The target is a globin from Blepharisma stoltei: MLYRYGNIEFWNHAIVILHEKLRSDPTLRHYFERRTPSEVQSINFAILKAGLGYADDNYEEVLKYAHQDRGITQDHMTRFITYLRQTLYEVGIEPEDINIIIGRISEYTPYIVDE

The starting binder is a nanobody: QVQLQQSGGGLVQAGGSLRLSCAASGRPVSSLDIGWFRQAPGKEREFVGGIKGRSGSTTYADSVRGRFTISRDDAKATVYLQMNSLKPEDTAVYYCATARDPDYFIFSDSFDIWGQGTQVTVSS

Predicted structure:
């Protein structure tokens, strides 16, 4: 999957597009508006690791630790996934691969959402 | 400016124990989410465990659960990693780290501020 669409530069570009959508949503903006462009890469590493299937079993605990007590709701996560799906479509990822990526990301929802 | 200063570590035989320290300055340690990470030669850095500043809740990687314990001493501004029942596979450089701003991201695992690292070597 990683090399089917290009290299890490392709995926970094996709994450930049995603970040712009996230910052434009008033409901999500405060989670993303304080980052510089160089800090967008931290979002990139987590999404790529989980979405492309490189995360190990320990990664659920890493994400739980990172997101505990941050007030993230199911609505926040649903919006995040919607923008991610739209971004993957816009950059030309095939629908079958989009579904695989979104499916992997969605499985982490219980470890990110506080409710 | 938050800074993290590490101490402890060293050489120990398998089955032994060590305690690592991570002293925080610049902000109260109780306001910081402190994570512990380790990196063995030729391997990627891995999460060991962490303590949330506000709640005091701890989380552990499966590989260390039941053997490692994280605690905090607010008066000394220090987080500890107590490592018991050590195995050769625990040999690594251990780092404590914190996020500059804990409230900023959905779907992120980034830590921005790192201690200098402490070597732990477990001989068989």

The site is largely helical. Target Phe32, Ile47, Ile72, Phe80 and Ile112 belong to a hydrophobic pocket that meets the binder's CDR3, while target Tyr65 meets all three CDRs and the framework. Numbering is sequential along each chain rather than by an antibody scheme. All structures and outcomes here are computed, with effects judged from interface scores and not measured experimentally.

## Glycine and proline in CDR3

Binder Phe105 lies against target Phe32, Arg35 and Ile43, and Ile106 against target Ile72, His76 and Phe80. What does F105G/I106P do?

The design is superior by the score and becomes the incumbent. Gly105 makes a backbone hydrogen bond to target His67, and Pro106 nestles among target Phe32, Ile72, Met77, Phe80 and Ile112. The pair may favor a turn that fits the pocket, though neither substitution can be credited alone.

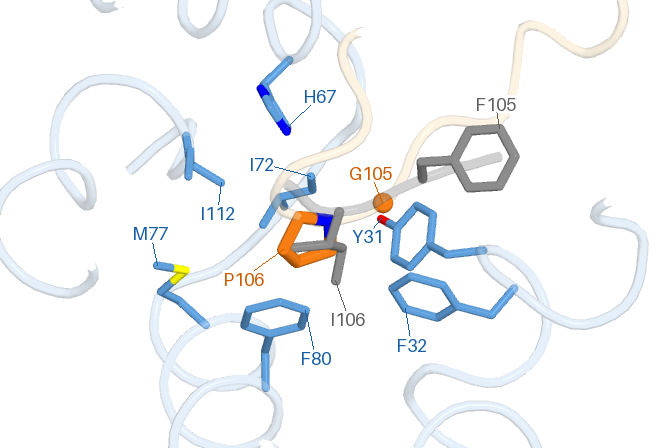
F105G/I106P near target Phe32, His67 and Phe80, with old side chains gray, new ones orange and target residues blue. Throughout, dashed lines are the polar contacts of just the one model drawn; the discussion ignores those that don't recur across predictions.

## Three aromatics and a glycine

Binder Asp101 forms a salt bridge with target Arg34, Pro102 has a backbone bond to target Arg70, Pro106 occupies the pocket, and Ser108 grazes target Ile43. How does D101G/P102Y/P106Y/S108F fare?

It is far inferior by the score, and no reliable pose emerges. Crowding and the loss of an acid are plausible causes.

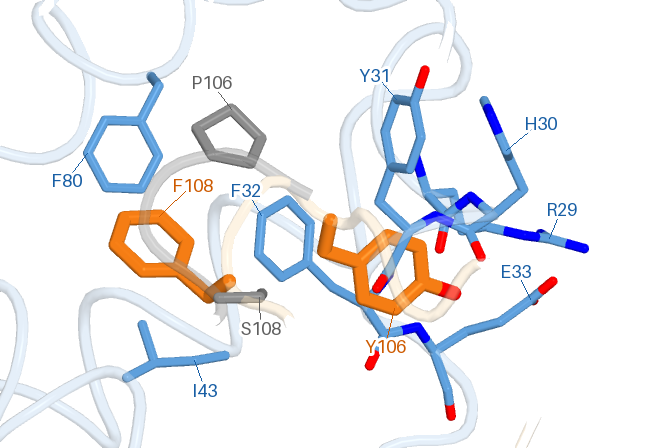
P106Y/S108F laid onto the incumbent's pose, near target Phe32, Ile43 and Phe80.

## Positions 57 and 103

In CDR2, Ser57 brushes target Gln68; in CDR3, Asp103 pairs with target Arg34. What follows from S57L/D103Y?

By the score, this design is far inferior. It cannot be placed with confidence, so blaming the lost salt bridge is only an inference.

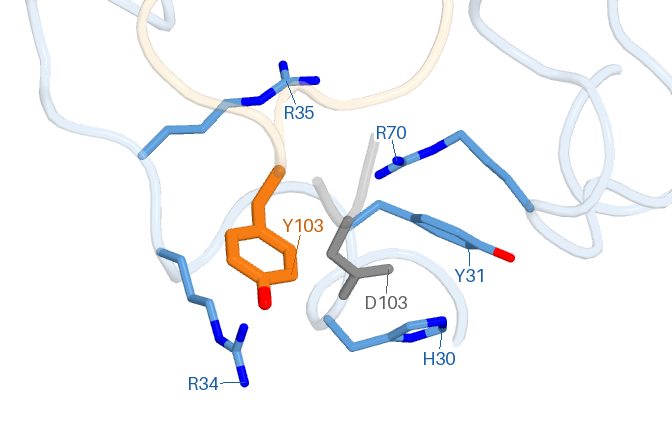
D103Y beside target Arg34, Arg35 and Arg70.

## Along the CDR3 turn

Binder Pro102, Asp103 and Gly105 make backbone bonds to target Arg70, Arg35 and His67 respectively, leading to Pro106 in the pocket. What about P102G/D103F/G105F/P106L?

The result is far inferior by the score, with its docking uncertain. Removing both prolines and relocating a glycine may reshape the turn.

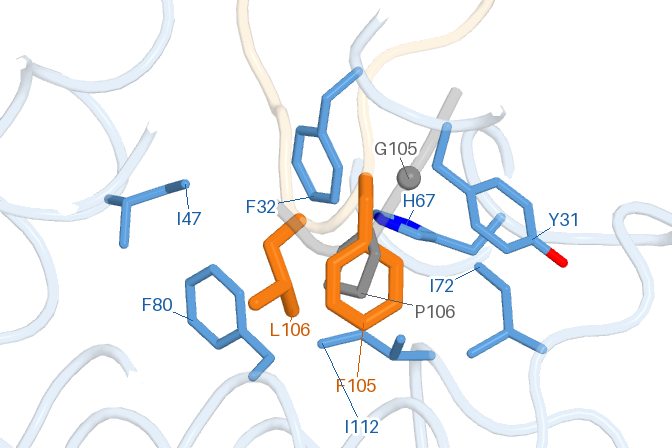
G105F/P106L among target Phe32, His67 and Ile72.

## Across CDR2 and CDR3

Binder Gly50 skims target Tyr65, Phe111 rests on that ring, Tyr104 leans on target Arg70, and Asp109 lightly meets target Tyr59 and Ala66. Where does G50D/Y104L/D109E/F111I land?

It proves far inferior by the score and has no dependable pose. A charge beside target Tyr65 could be costly, as could losing two aromatic rings.

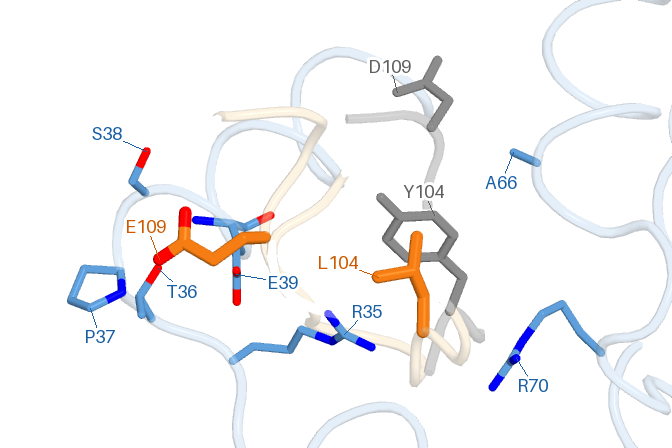
Y104L/D109E overlaid on the incumbent's pose, near target Arg35, Ala66 and Arg70.

## Two charged residues

Asp33 in CDR1 just reaches target Tyr65, while Arg100 in CDR3 bonds to target Glu39 and the Arg34 backbone. What happens when D33L/R100N neutralizes both?

The design is far inferior by the score. Its placement is unresolved, but short, neutral asparagine cannot reproduce arginine's salt bridge, which may matter.

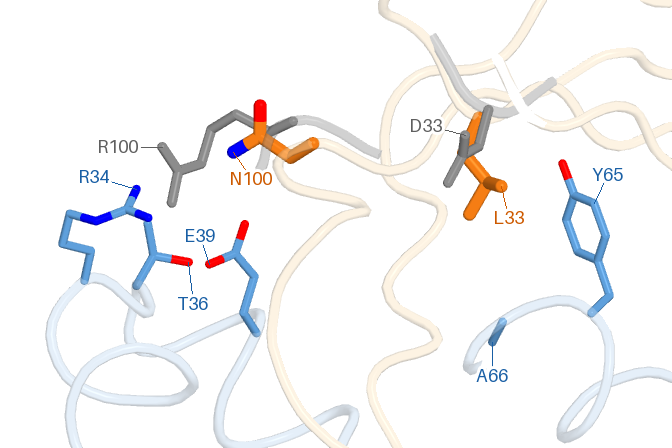
D33L/R100N on the incumbent's pose, near target Arg34, Glu39 and Tyr65.

## Two hydroxyls

Binder Gly105 bonds through the backbone to target His67, and Phe111 touches target Tyr65. What is the effect of G105S/F111Y?

The score marks it far inferior, and no convincing complex appears. Position 105 may require a backbone shape or tight fit that suits glycine, although the serine is not tested alone.

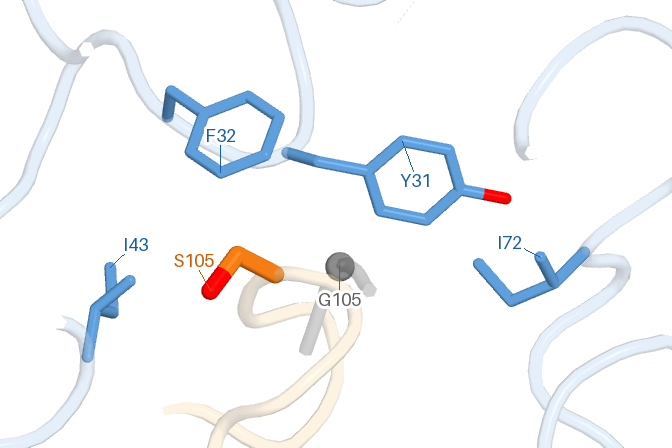
G105S near target Tyr31, Phe32 and Ile43.

## The ring at 107

Binder Phe107 is surrounded by target residues including Ile47, Leu63, Phe80 and Ile112. How does F107W compare?

This single substitution is far inferior by the score, leaving no trustworthy pose. The larger indole probably exceeds the space that a phenyl ring fills.

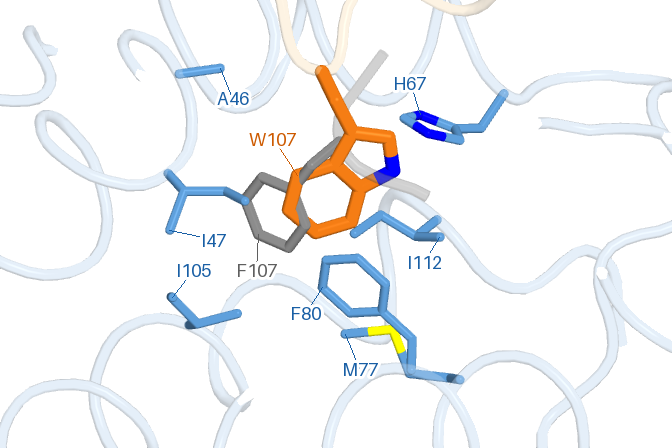
F107W among target Ile47, Phe80 and Ile112.

## Arginine and asparagine

Binder Gly105 has its backbone bond to target His67, and Ser108 grazes target Ile43, Ala66 and His67. What comes of G105R/S108N?

By the score it is far inferior, and the binder finds no clear position. A need for glycine at 105 would fit, though Asn108 may contribute.

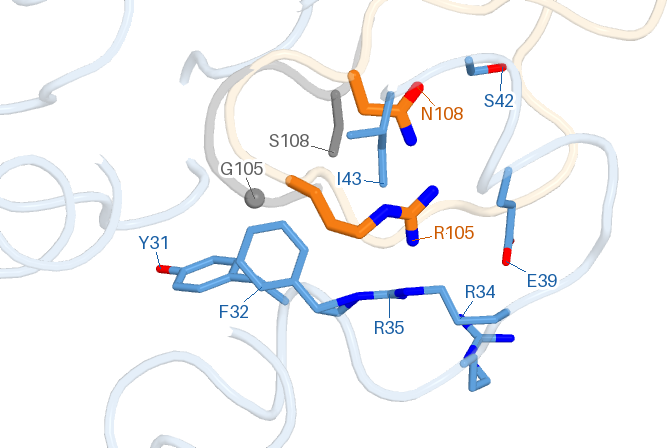
G105R/S108N near target Phe32, Arg35 and Ile43.

## A longer acid

Binder Asp109 makes only glancing contact with target Ala46, Tyr59, Val62 and Ala66. What does the extra methylene of D109E do on its own?

The design is superior by the score and takes over as incumbent. Glu109 settles against target Ala66, binder Phe111 gains target Val62, and binder Phe107 loses target Ala46 and Ala50. Longer reach may help, but these mixed changes do not fully explain the result.

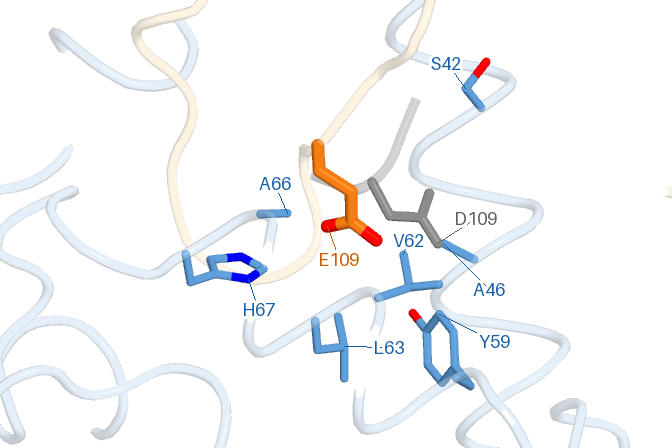
D109E beside target Tyr59, Val62 and Ala66.

## Histidine at 108

Binder Ser108 now sits against target Phe32 and Ile43. How does S108H fare there?

It is inferior by the score. His108 keeps target Ile43 and makes a backbone bond to His67 but gives up Phe32, while CDR2 loses hydrogen bonds to target Ala66 and Gln68. In this setting, the losses may outweigh the gains.

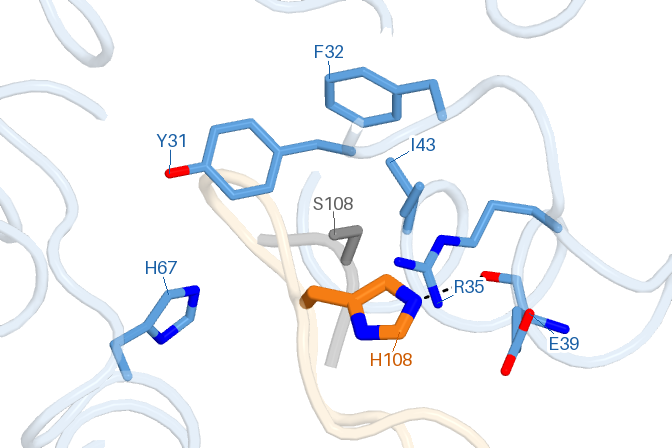
S108H near target Phe32, Ile43 and His67.

## Histidine with tyrosine

Binder Ser108 still touches target Phe32 and Ile43, and Phe111 covers target Val62 and Tyr65. What about S108H/F111Y together?

The pair is also inferior to the incumbent by the score. His108 shifts to target Ala66 and His67, Tyr111 retains only target Tyr65, and the same CDR2 bonds disappear. Giving up those hydrophobic contacts may be part of the cost.

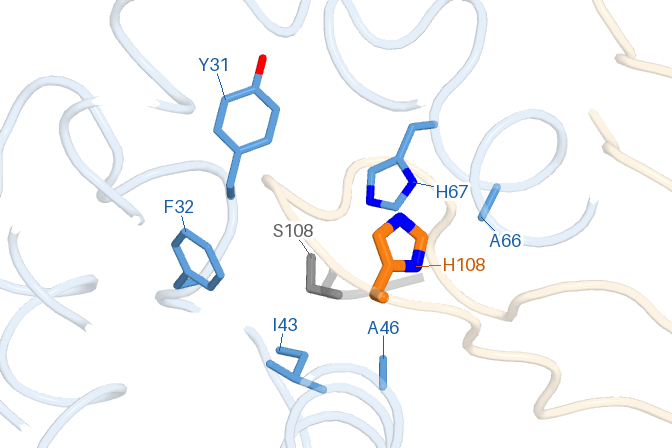
S108H beside target Ile43, Ala66 and His67.

## Positions 33 and 110

Binder Asp33 now has a backbone bond to target Tyr65, and Ser110 skims target Arg35 and Glu39. What does D33Y/S110I bring?

The outcome is far inferior by the score, without a credible pose. Bulk at 33 might disturb CDR1 around target Tyr65, but no contacts confirm this.

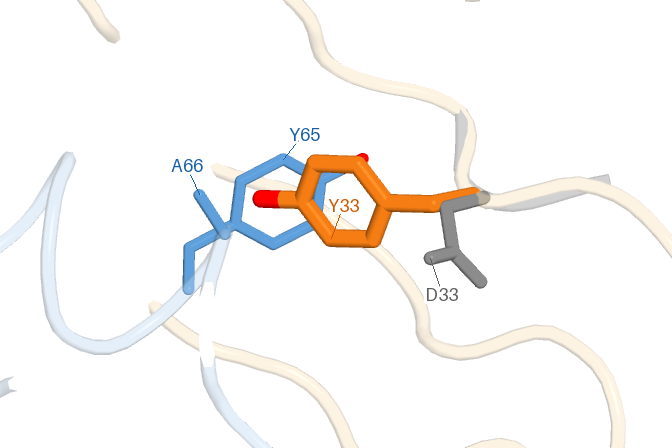
D33Y placed on the incumbent's pose, beside target Tyr65 and Ala66.

## The CDR3 aspartates

Binder Asp101 pairs with target Arg34 and Arg35, and Asp103 with target Arg70. Pro106 touches target Ile72, Phe80 and Ile112, and Ser108 target Phe32 and Ile43. How does D101P/D103T/P106A/S108T compare?

It comes out far inferior by the score, its orientation uncertain. Removing both acids facing the arginines is a likely cost, and alanine offers the pocket less surface.

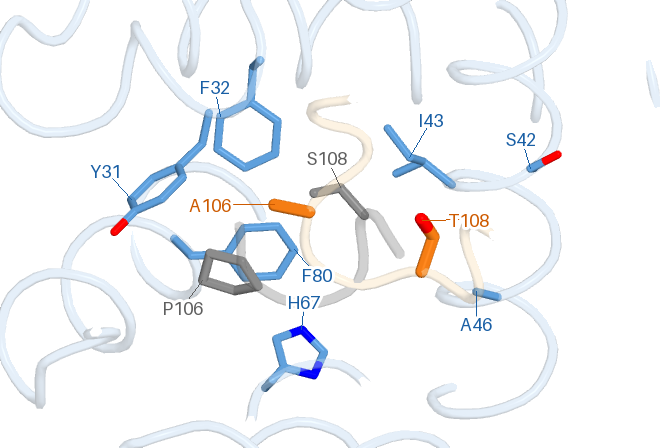
P106A/S108T on the incumbent's pose, near target Phe32, Ile43 and Phe80.

## Hydrophobics in all three CDRs

Binder Asp33 and Gly35 make backbone bonds to target Tyr65, Gly50 grazes it, and Pro106 lies in the pocket. What results from D33M/G35V/G50L/P106M?

Judged by the score, it is far inferior, with no reliable complex. Side chains replacing the glycines may take space that target Tyr65 needs.

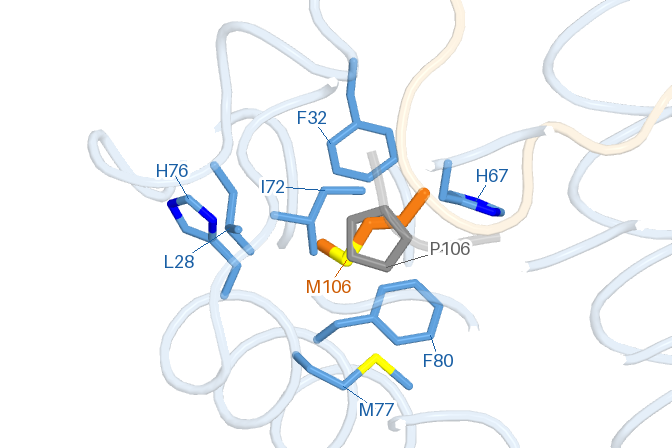
P106M among target Phe32, Ile72 and Phe80.

## Either side of Phe107

Binder Pro106 meets target Ile72, Phe80 and Ile112, and Ser108 target Phe32 and Ile43. Ser110 brushes target Arg35 and Glu39, and Phe111 covers target Val62 and Tyr65. Where does P106L/S108H/S110Y/F111Y land?

It is superior by the score and becomes the incumbent. Leu106 contacts target Tyr31, Phe32, Ile72, His76 and Phe80, and His108 makes a backbone bond to target His67. Tyr110 rests on target Ile43, and Tyr111 on target Tyr65. Binder Tyr104 also gains target Phe32 and a hydrogen bond to target His19.

Because S108H/F111Y alone is inferior, the gain depends on Leu106, Tyr110 or both. They may compensate by covering the hydrophobic surface that Ser108 leaves.

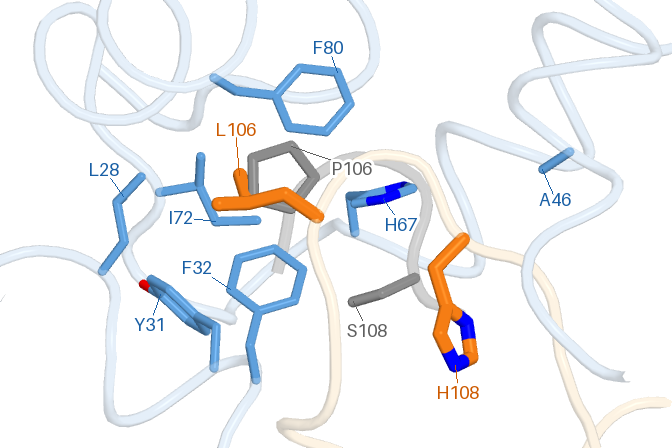
P106L/S108H near target Tyr31, Phe32, His67 and Phe80.

## CDR2 serines and the pocket

Binder Ser55 hydrogen-bonds to target Asp69, which Ser57 grazes. Tyr104 engages target His19, Phe32, Arg35 and Ile43, and Leu106 fills the pocket. What does S55Q/S57T/Y104M/L106Y do?

The score rates it far inferior, and its pose is indeterminate. Tyrosine may be too large at 106, and methionine at 104 lacks both ring and hydroxyl.

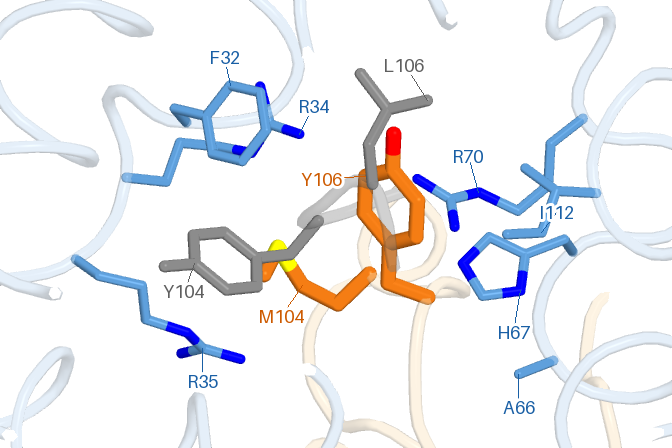
Y104M/L106Y laid onto the incumbent's pose, near target Phe32, Arg35 and His67.

## Positions 50 and 104

Binder Gly50 lies just within reach of target Tyr65, while Tyr104 bonds to target His19 and leans on Phe32. How does G50M/Y104L fare?

It is far inferior by the score and cannot be docked convincingly. Crowding at 50 or losing the tyrosine at 104 could each be responsible.

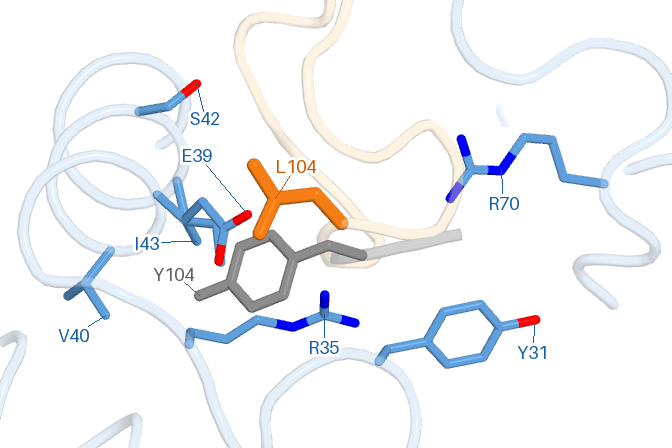
Y104L near target Arg35, Ile43 and Arg70.

## What the target favors

The best design carries F105G/I106L/S108H/D109E/S110Y/F111Y relative to the start: QVQLQQSGGGLVQAGGSLRLSCAASGRPVSSLDIGWFRQAPGKEREFVGGIKGRSGSTTYADSVRGRFTISRDDAKATVYLQMNSLKPEDTAVYYCATARDPDYGLFHEYYDIWGQGTQVTVSS

It is far superior to the start by the score, and its predicted interface is moderately confident.

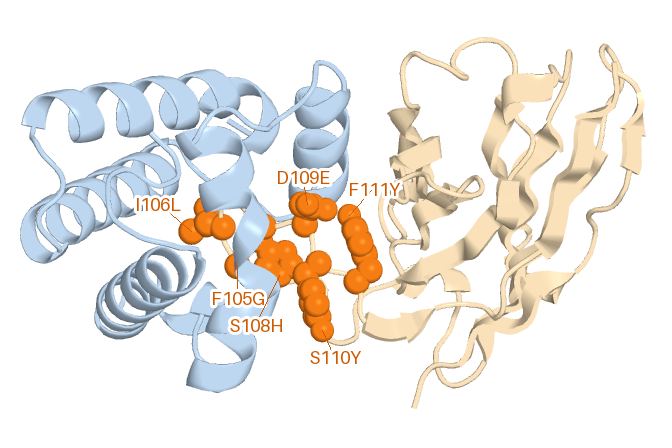
The final complex, with the target pale blue, the binder pale orange and side chains that differ from the start as orange spheres.

The predictions favor a CDR3 that fills the hydrophobic pocket with phenylalanine at 107 and a medium-sized nonpolar residue, leucine or proline, at 106, preceded by glycine. Binder Tyr104 and Tyr110 cover the neighboring surface around target Ile43. Acids suit the basic surroundings: in the final model, binder Asp101 pairs with target Arg34, and binder Glu109 with target Lys49. Target Tyr65 is held by the CDR1 backbone and by binder Phe47, Lys52 and an aromatic ring at 111.

The clearest thing to avoid is tryptophan at 107, while histidine at 108 is favored only alongside neighboring substitutions. The predictions also disfavor designs that replace binder Gly35, Gly50, Gly105 or Tyr104, put tyrosine at 106, or strip charges from 100, 101 and 103, although those lessons rest on combined substitutions.